The starting design is a 121-residue nanobody modelled against a thioredoxin family protein from Ruminococcus, and it sits on the target mainly through its CDR3 loop.

Target sequence: MLLLPVIEIRGNSKEIFNNKDLYIVDFYASWCNPCKILLPTIEEVGRKENITIYKCNIDDNTELTKNFHIMSVPTLVFVKDGQEMKRLSGVHSKDEILTEYYSLRDSEL

Starting design: QVQLVESGGGLVQAGGSLRLSCAASGYTDSIGLMGWFRQAPGKEREGVAAMVRADGSTLYADSVKGRFTISRDKGKNTVYLQMDSLKPEDTATYYCAAFVQPNPYIAKLQWGQGTQVTVSS

Backbone model:
């Protein structure tokens, strides 16, 4: 079965908390031009590295957005077992994102 | 840099109306989304209504749909919140807020200083 590495969250869904592995939440908005710049990088990271990325539109997921205290977009939150491990605000390169991901994965084995 | 100045708060009886204004100045072309949050005593700040600058589309919290209307002036730098059918539960400090894009790589939330709305029964 093909795993879909980039998944849109809808309606403040809590499905992301069922995932115990290390994953990324991409908080974005449709009006956000920096988010559009980041989008190809997110798709490449998810597809080519097979990293689970949940896309969370802040206007459609207001309670999740509030609970993570999101004050800027795009914001990438690295989550393990429902706990935030790290965040990156603004546009970052594929290499920066992968460096953080593998550093966190390796430190947790 | 963007500055946000809100006005129009006050005391009103339940069922009444108020109209809030928020004027944006400075680098206003950098605004992506502009609108209103509110915070009642002892509660977390919550979104109320917002307008996308580019196309004028609107967003409302479920608790205010049908009662509150966000609009803007022709210049797009002032947004208004028309608050009708006010309830005591609408009592809060109302903050103008905007996501501003100071560069191509980030949009950041900025706040006004707030205006008090008090709805008496």
């Amino acid at each position: 079965m093909l795993l879909l590495p980039v998944i849109e969250i809808r309606g403040n869904s809590k499905e992301i908390f069922n995932n115990k592995d290390l994953y990324i939440v991409d908080f974005y908005a449709s009006w956000c031009n920096p988010c559009k710049i980041l989008l190809p990088t997110i798709e490449e990271v998810g597809r080519k590295e097979n990293i689970t990325i949940y896309k969370c539109n802040i206007d459609d997921n207001t309670e999740l957005t509030k609970n993570f205290h999101i004050m800027s977009v795009p914001t990438l939150v690295f989550v393990k077992d429902g706990q935030e491990m790290k965040r990156l605000s603004g546009v970052h390169s594929k290499d920066e994102i992968l460096t953080e991901y593998y550093s966190l994965r390796d430190s947790e084995l | 840099q963007v500055q946000l100045v809100e006005s129009g708060g006050g005391l009103v009886q339940a069922g009444g109306s108020l109209r809030l204004s928020c004027a944006a100045s400075g680098y206003t072309d950098s605004i992506g989304l502009m609108g209103w949050f509110r915070q009642a005593p002892g509660k977390e700040r919550e979104g109320v209504a917002a307008m996308v600058r580019a196309d004028g589309s609107t967003l409302y919290a479920d608790s205010v749909k049908g009662r509150f209307t966000i609009s803007r002036d022709k210049g797009k730098n002032t947004v208004y919140l028309q608050m009708d059918s006010l309830k005591p539960e609408d009592t809060a400090t109302y903050y103008c807020a905007a996501f501003v894009q100071p560069n191509p790589y980030i949009a950041k939330l900025q706040w006004g200083q707030g205006t008090q709305v008090t709805v008496s029964s």

Residues are numbered sequentially along each chain, not by an antibody scheme. The binder's CDR3 forms backbone hydrogen bonds with target loops, joining Tyr105 to Val91, Ala107 to Val73 and Leu109 to Met71. Nearby, the binder's Leu33 (CDR1), Val52 (CDR2) and Phe99 (CDR3) gather around the target's Trp31. All structures and outcomes here are computed predictions, and no binding has been measured. Each step mutates the working design, the best so far, which is initially the starting design.

The first step combines L33V and L109S. The binder's Leu33 rests against the target's Trp31, and Leu109 lies on the target's Met71. The variant shows far poorer predicted binding and has no reliable placement. Both side chains shrink, so lost hydrophobic contact is a plausible cause.

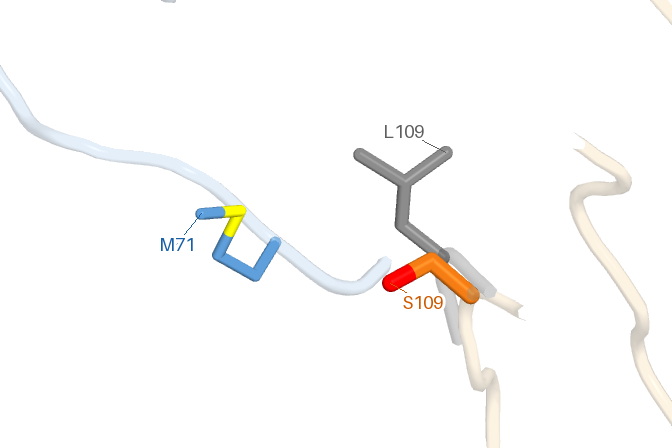
L109S beside the target's Met71, overlaid on the earlier pose, with the old side chain gray, the new one orange and target residues blue. The close-ups each come from a single predicted structure, whose polar contacts are dashed; the discussion ignores those that don't recur across predictions.

F99Y and K108S both alter CDR3, where Phe99 nestles among the target's Trp31, Ile58, Ser72 and Val73, and Lys108 grazes Met71 and Ser72. When the pair is modelled, the complex is greatly destabilized and its geometry becomes uncertain. The added hydroxyl may suit this largely nonpolar pocket poorly, although K108S could also contribute.

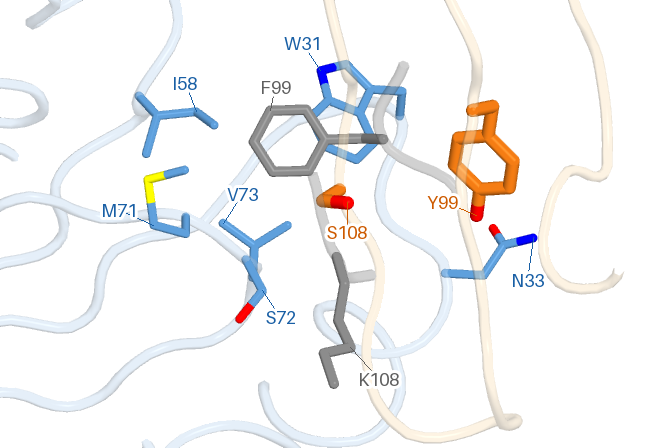
F99Y and K108S with the target's Trp31, Ile58, Met71, Ser72 and Val73.

L33D and I106D replace the leucine on the target's Trp31 and the CDR3 isoleucine covering its Ser72, Ser89 and Gly90. The modelled complex seems much more loosely bound, with no clear arrangement. Burying carboxylates where hydrocarbon sat probably costs hydration that these surfaces cannot repay.

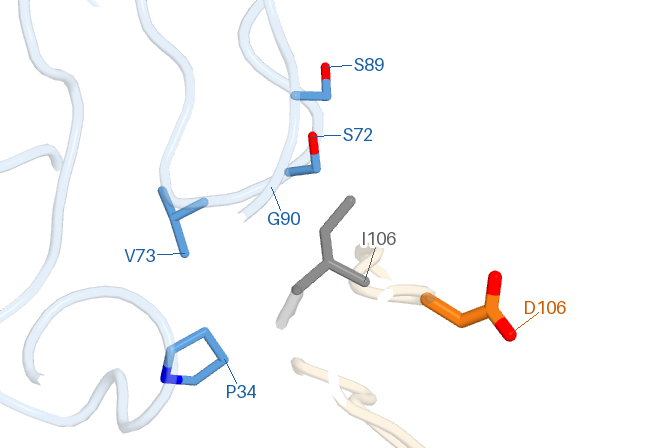
I106D, overlaid on the earlier pose, near the target's Ser72, Ser89 and Gly90.

G32T and L33F change adjacent CDR1 residues, a glycine that skims the target's Trp31 and the leucine resting on it. Predicted affinity falls steeply, and the binder's position is unresolved. Added bulk may crowd the tryptophan, or the loop may miss glycine's flexibility.

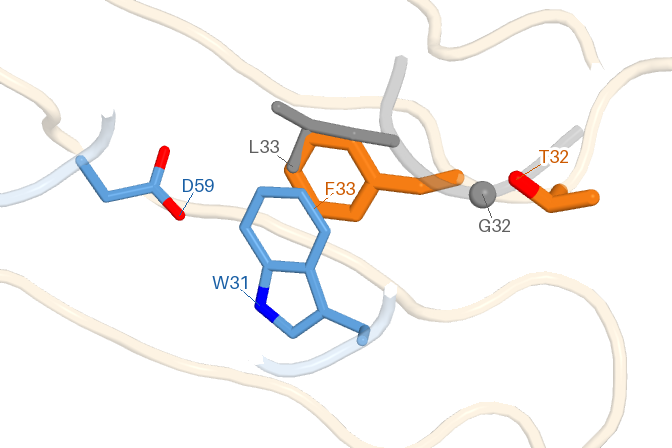
G32T and L33F with the target's Trp31 and Asp59.

L59I affects the CDR2 residue touching the target's Asp59, and Y105I removes the ring lying on its Val91. The pair appears strongly detrimental to predicted binding. Yet Ile59 keeps its contact, and Ile105 retains the backbone bond while touching Gly90 and Val91. The binder's Phe99 also reaches Met71, and its Glu46 forms a salt bridge with the target's Lys66. These contacts do not explain the loss.

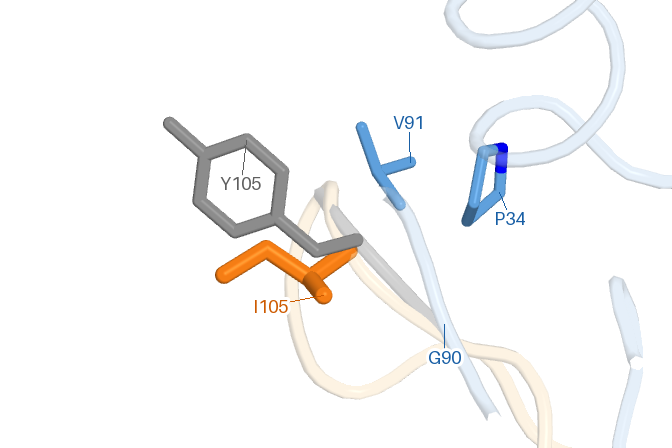
Y105I with the target's Pro34, Gly90 and Val91.

L33V returns with Q101V. Leu33 borders the target's Trp31, while Gln101 in CDR3 touches Pro34 and hydrogen-bonds to the backbone of Asn33, both in a target helix. If we introduce the two valines, the prediction is much looser binding, without a dependable pose. Valine has less reach than either residue and no side-chain hydrogen bonding, which may weaken both sites.

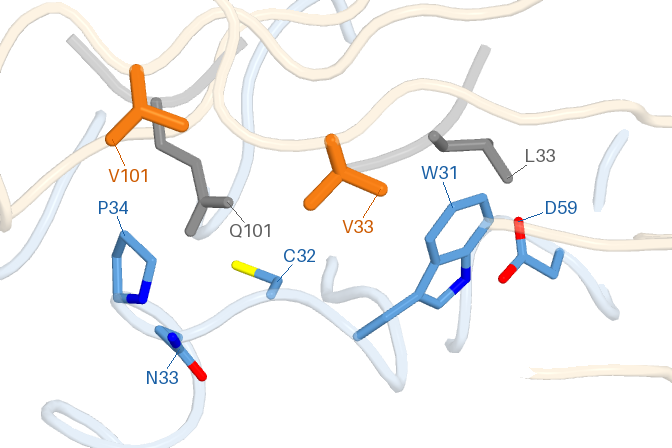
L33V and Q101V with the target's Trp31, Asn33, Pro34 and Asp59.

F99G removes the ring beside the target's Trp31 and Ile58, while I106F enlarges the residue over its Ser72, Ser89 and Gly90. This variant shows far poorer computed binding and cannot be placed with confidence. One site is probably left empty, and the other may be overfilled.

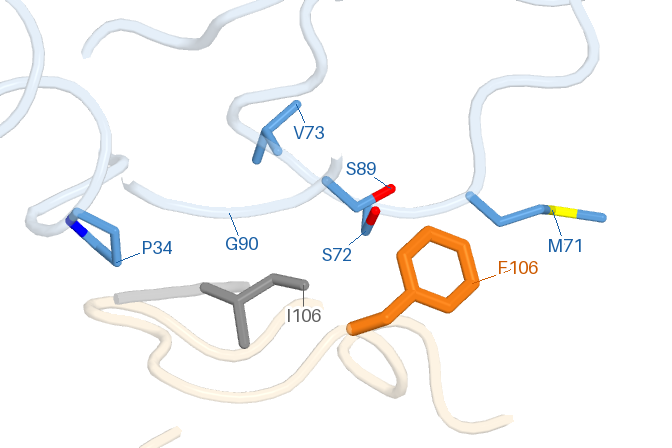
I106F, overlaid on the earlier pose, near the target's Ser72, Ser89 and Gly90.

L33I reshapes a contact with the target's Trp31, and Y105G removes the side chain on its Val91. In the model the complex is severely destabilized, leaving the contacts uncertain. Glycine can still form backbone bonds, but it offers little surface and may make CDR3 too flexible. The share due to L33I is unknown.

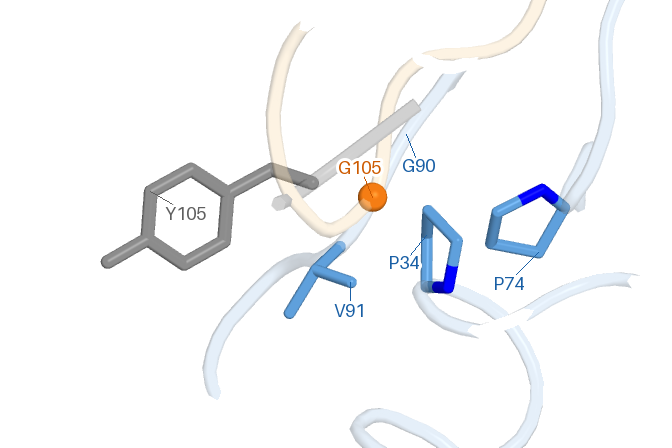
Y105G, overlaid on the earlier pose, near the target's Pro34, Gly90 and Val91.

F99P and Y105W replace the aromatic residues in the target's Trp31 pocket and on its Val91. The predicted complex seems far more loosely bound. Trp105 keeps the backbone bond and touches Gly90 and Val91, but Pro99 reaches only Trp31. The binder's Val52 and Leu59 lose their contacts, and Gln101 loses its hydrogen bond. New contacts, from the binder's Ala107 to Cys32, Lys108 to Ser72 and Glu44 to Lys66 (a salt bridge), suggest a shifted binder that fails to make up for an underfilled pocket.

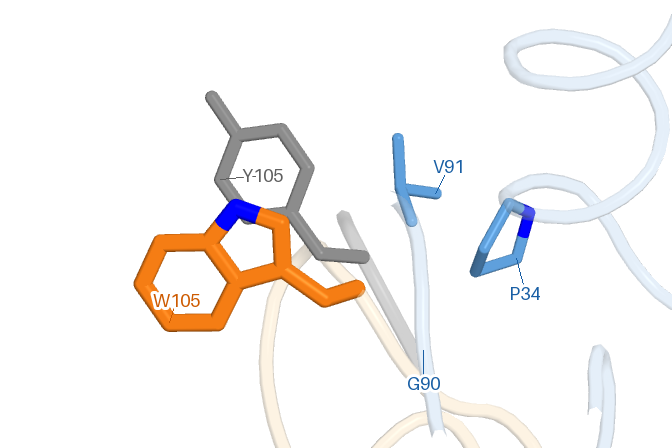
Y105W with the target's Pro34, Gly90 and Val91.

F99L is paired with I106F, moving an aromatic ring from the target's Trp31 pocket to the position over Ser72, Ser89 and Gly90. Computed affinity drops sharply, and no pose is trustworthy. Both replacements are hydrophobic, so shape probably matters at one or both sites.

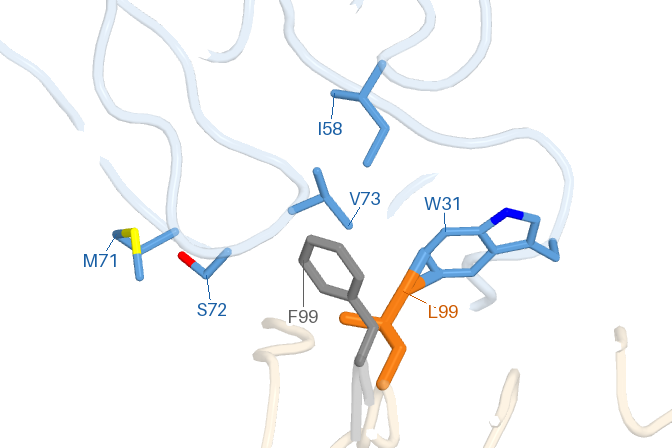
F99L with the target's Trp31, Ile58, Ser72 and Val73.

N103M changes a CDR3 residue that only brushes the target's Pro34, and I106F again replaces the isoleucine over Ser72, Ser89 and Gly90. The combination appears highly detrimental in the prediction, with no settled placement. Three poor variants now share I106F, and this one retains Phe99. That suggests a ring fits badly at 106, although the mutation is never tested alone.

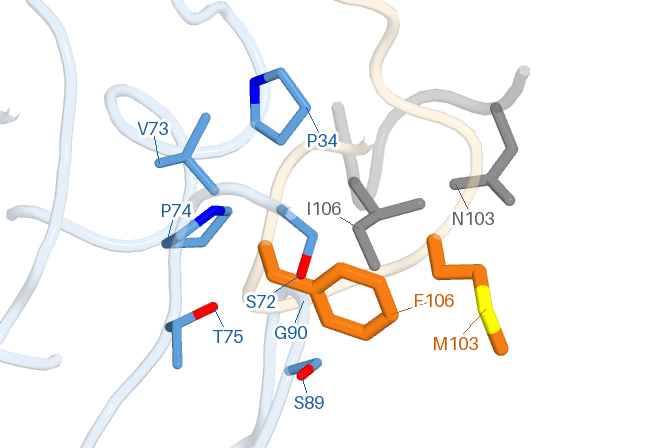
N103M and I106F, overlaid on the earlier pose, near the target's Pro34, Ser72, Ser89 and Gly90.

G32W adds a large ring where glycine skims the target's Trp31, and F99T shortens the residue spanning Trp31, Ile58, Ser72 and Val73. With both introduced, we expect much looser binding, and the binder's orientation is doubtful. Threonine probably cannot fill the pocket, so little can be inferred about Trp32.

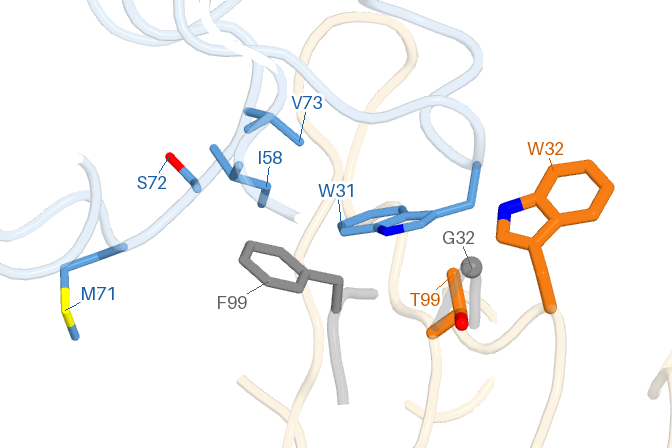
G32W and F99T with the target's Trp31, Ile58, Ser72 and Val73.

G32S and L33F revisit the glycine and leucine beside the target's Trp31. The variant shows poorer predicted binding, though the loss is milder than with G32T and L33F. Ser32 only grazes Trp31, Phe33 lies against it, and the binder's Gln101 loses its hydrogen bond. Since the two variants differ only at 32, threonine's branch near the backbone seems harder to accommodate than serine, at least beside Phe33.

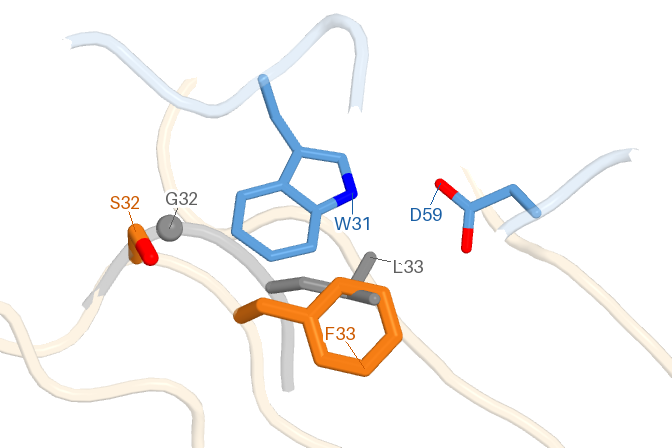
G32S and L33F with the target's Trp31 and Asp59.

G32R and S57R replace the glycine at the edge of the target's Trp31 and a CDR2 serine with no lasting target contact. When they are modelled, the complex is stabilized, and this variant becomes the working design. Arg32 lies against Trp31, and Arg57 hydrogen-bonds to the target's Ser30. Arginine's length and flat, charged tip suit both an aromatic face and a distant polar partner, so either mutation may contribute. Gln101 again loses its hydrogen bond, which therefore seems dispensable here.

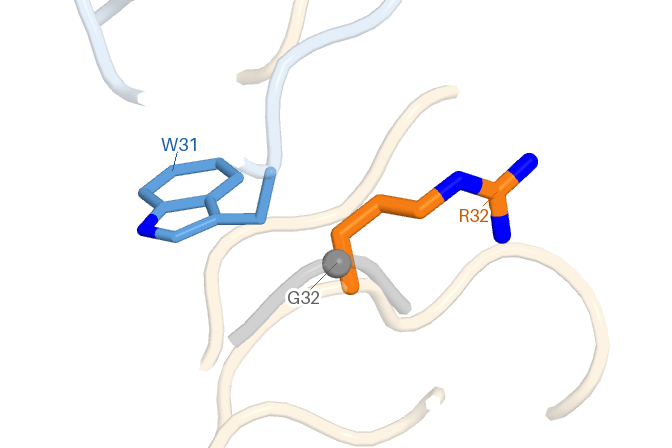
G32R beside the target's Trp31.

On this new background, F99H alters the ring in the target's Trp31 pocket, and P104A replaces a CDR3 proline lightly touching its Pro34 and Ile37. The modelled complex seems far more loosely bound and lacks a reliable pose. Histidine is smaller and more polar than phenylalanine, and losing proline may relax the loop. The working design keeps Phe99 and Pro104.

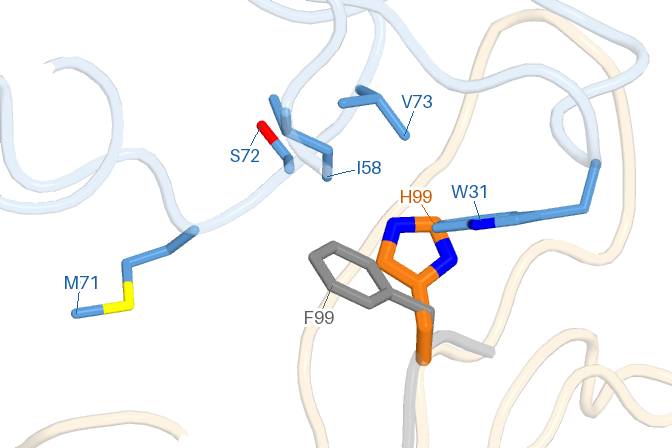
F99H, overlaid on the earlier pose, among the target's Trp31, Ile58, Ser72 and Val73.

L33R and Q101E replace the leucine on the target's Trp31 and the glutamine that now touches only its Pro34. Predicted affinity rises, and both mutations are kept. Arg33 preserves the Trp31 contact and forms a salt bridge with the target's Asp59, as Arg57 now also does. Glu101 touches the target's Asn33 and Pro34 and hydrogen-bonds to both the backbone and side chain of Asn33, while the binder's Phe99 loses contact with Val73. A carboxylate suits the exposed backbone amides near the start of a helix, and arginine complements Asp59, but their contributions cannot be separated.

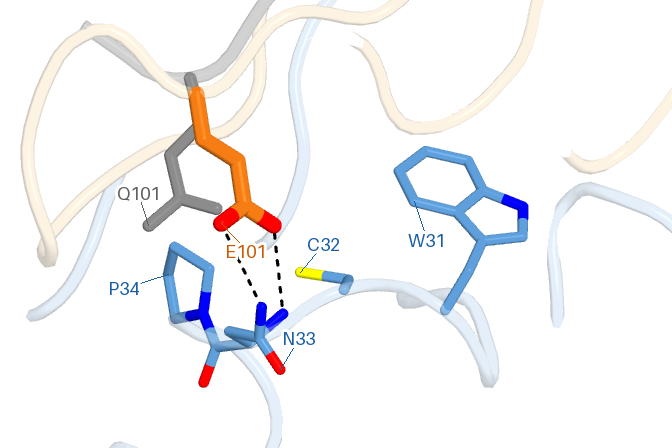
Q101E with the target's Trp31, Cys32, Asn33 and Pro34.

The best design overall carries G32R, L33R, S57R and Q101E. It is predicted to bind far better than the starting design, with a confidently modelled interface.

Final design: QVQLVESGGGLVQAGGSLRLSCAASGYTDSIRRMGWFRQAPGKEREGVAAMVRADGRTLYADSVKGRFTISRDKGKNTVYLQMDSLKPEDTATYYCAAFVEPNPYIAKLQWGQGTQVTVSS

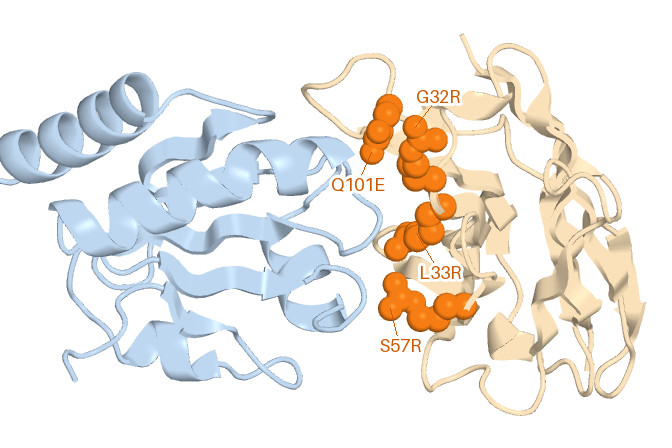
The whole final complex, with the target pale blue, the binder pale orange and side chains that differ from the start as orange spheres.

For this target, the predictions favor a preserved hydrophobic core and CDR3 backbone, with charged side chains added around them. The binder's Phe99 sits against the target's Trp31, Ile58 and Ser72, and every variant replacing it fares far worse, though always alongside a second mutation. Ile106 supplies a compact nonpolar side chain over Ser72, Ser89 and Gly90. Tyr105, Ala107 and Leu109 hold the backbone bonds to Val91, Val73 and Met71, while the binder's Val52, Leu59 and Trp111 add contacts with Trp31, Asp59 and Met71, respectively.

Around this core, the predictions favor long, positive side chains at binder positions 32, 33 and 57, where arginines cover the target's Trp31 and reach its Ser30 and Asp59. They also favor glutamate at 101, facing the target's Asn33. On the evidence of paired mutations, they disfavor replacing Phe99 or Tyr105, placing phenylalanine or aspartate at 106, and using branched, aromatic or acidic substitutes at 33.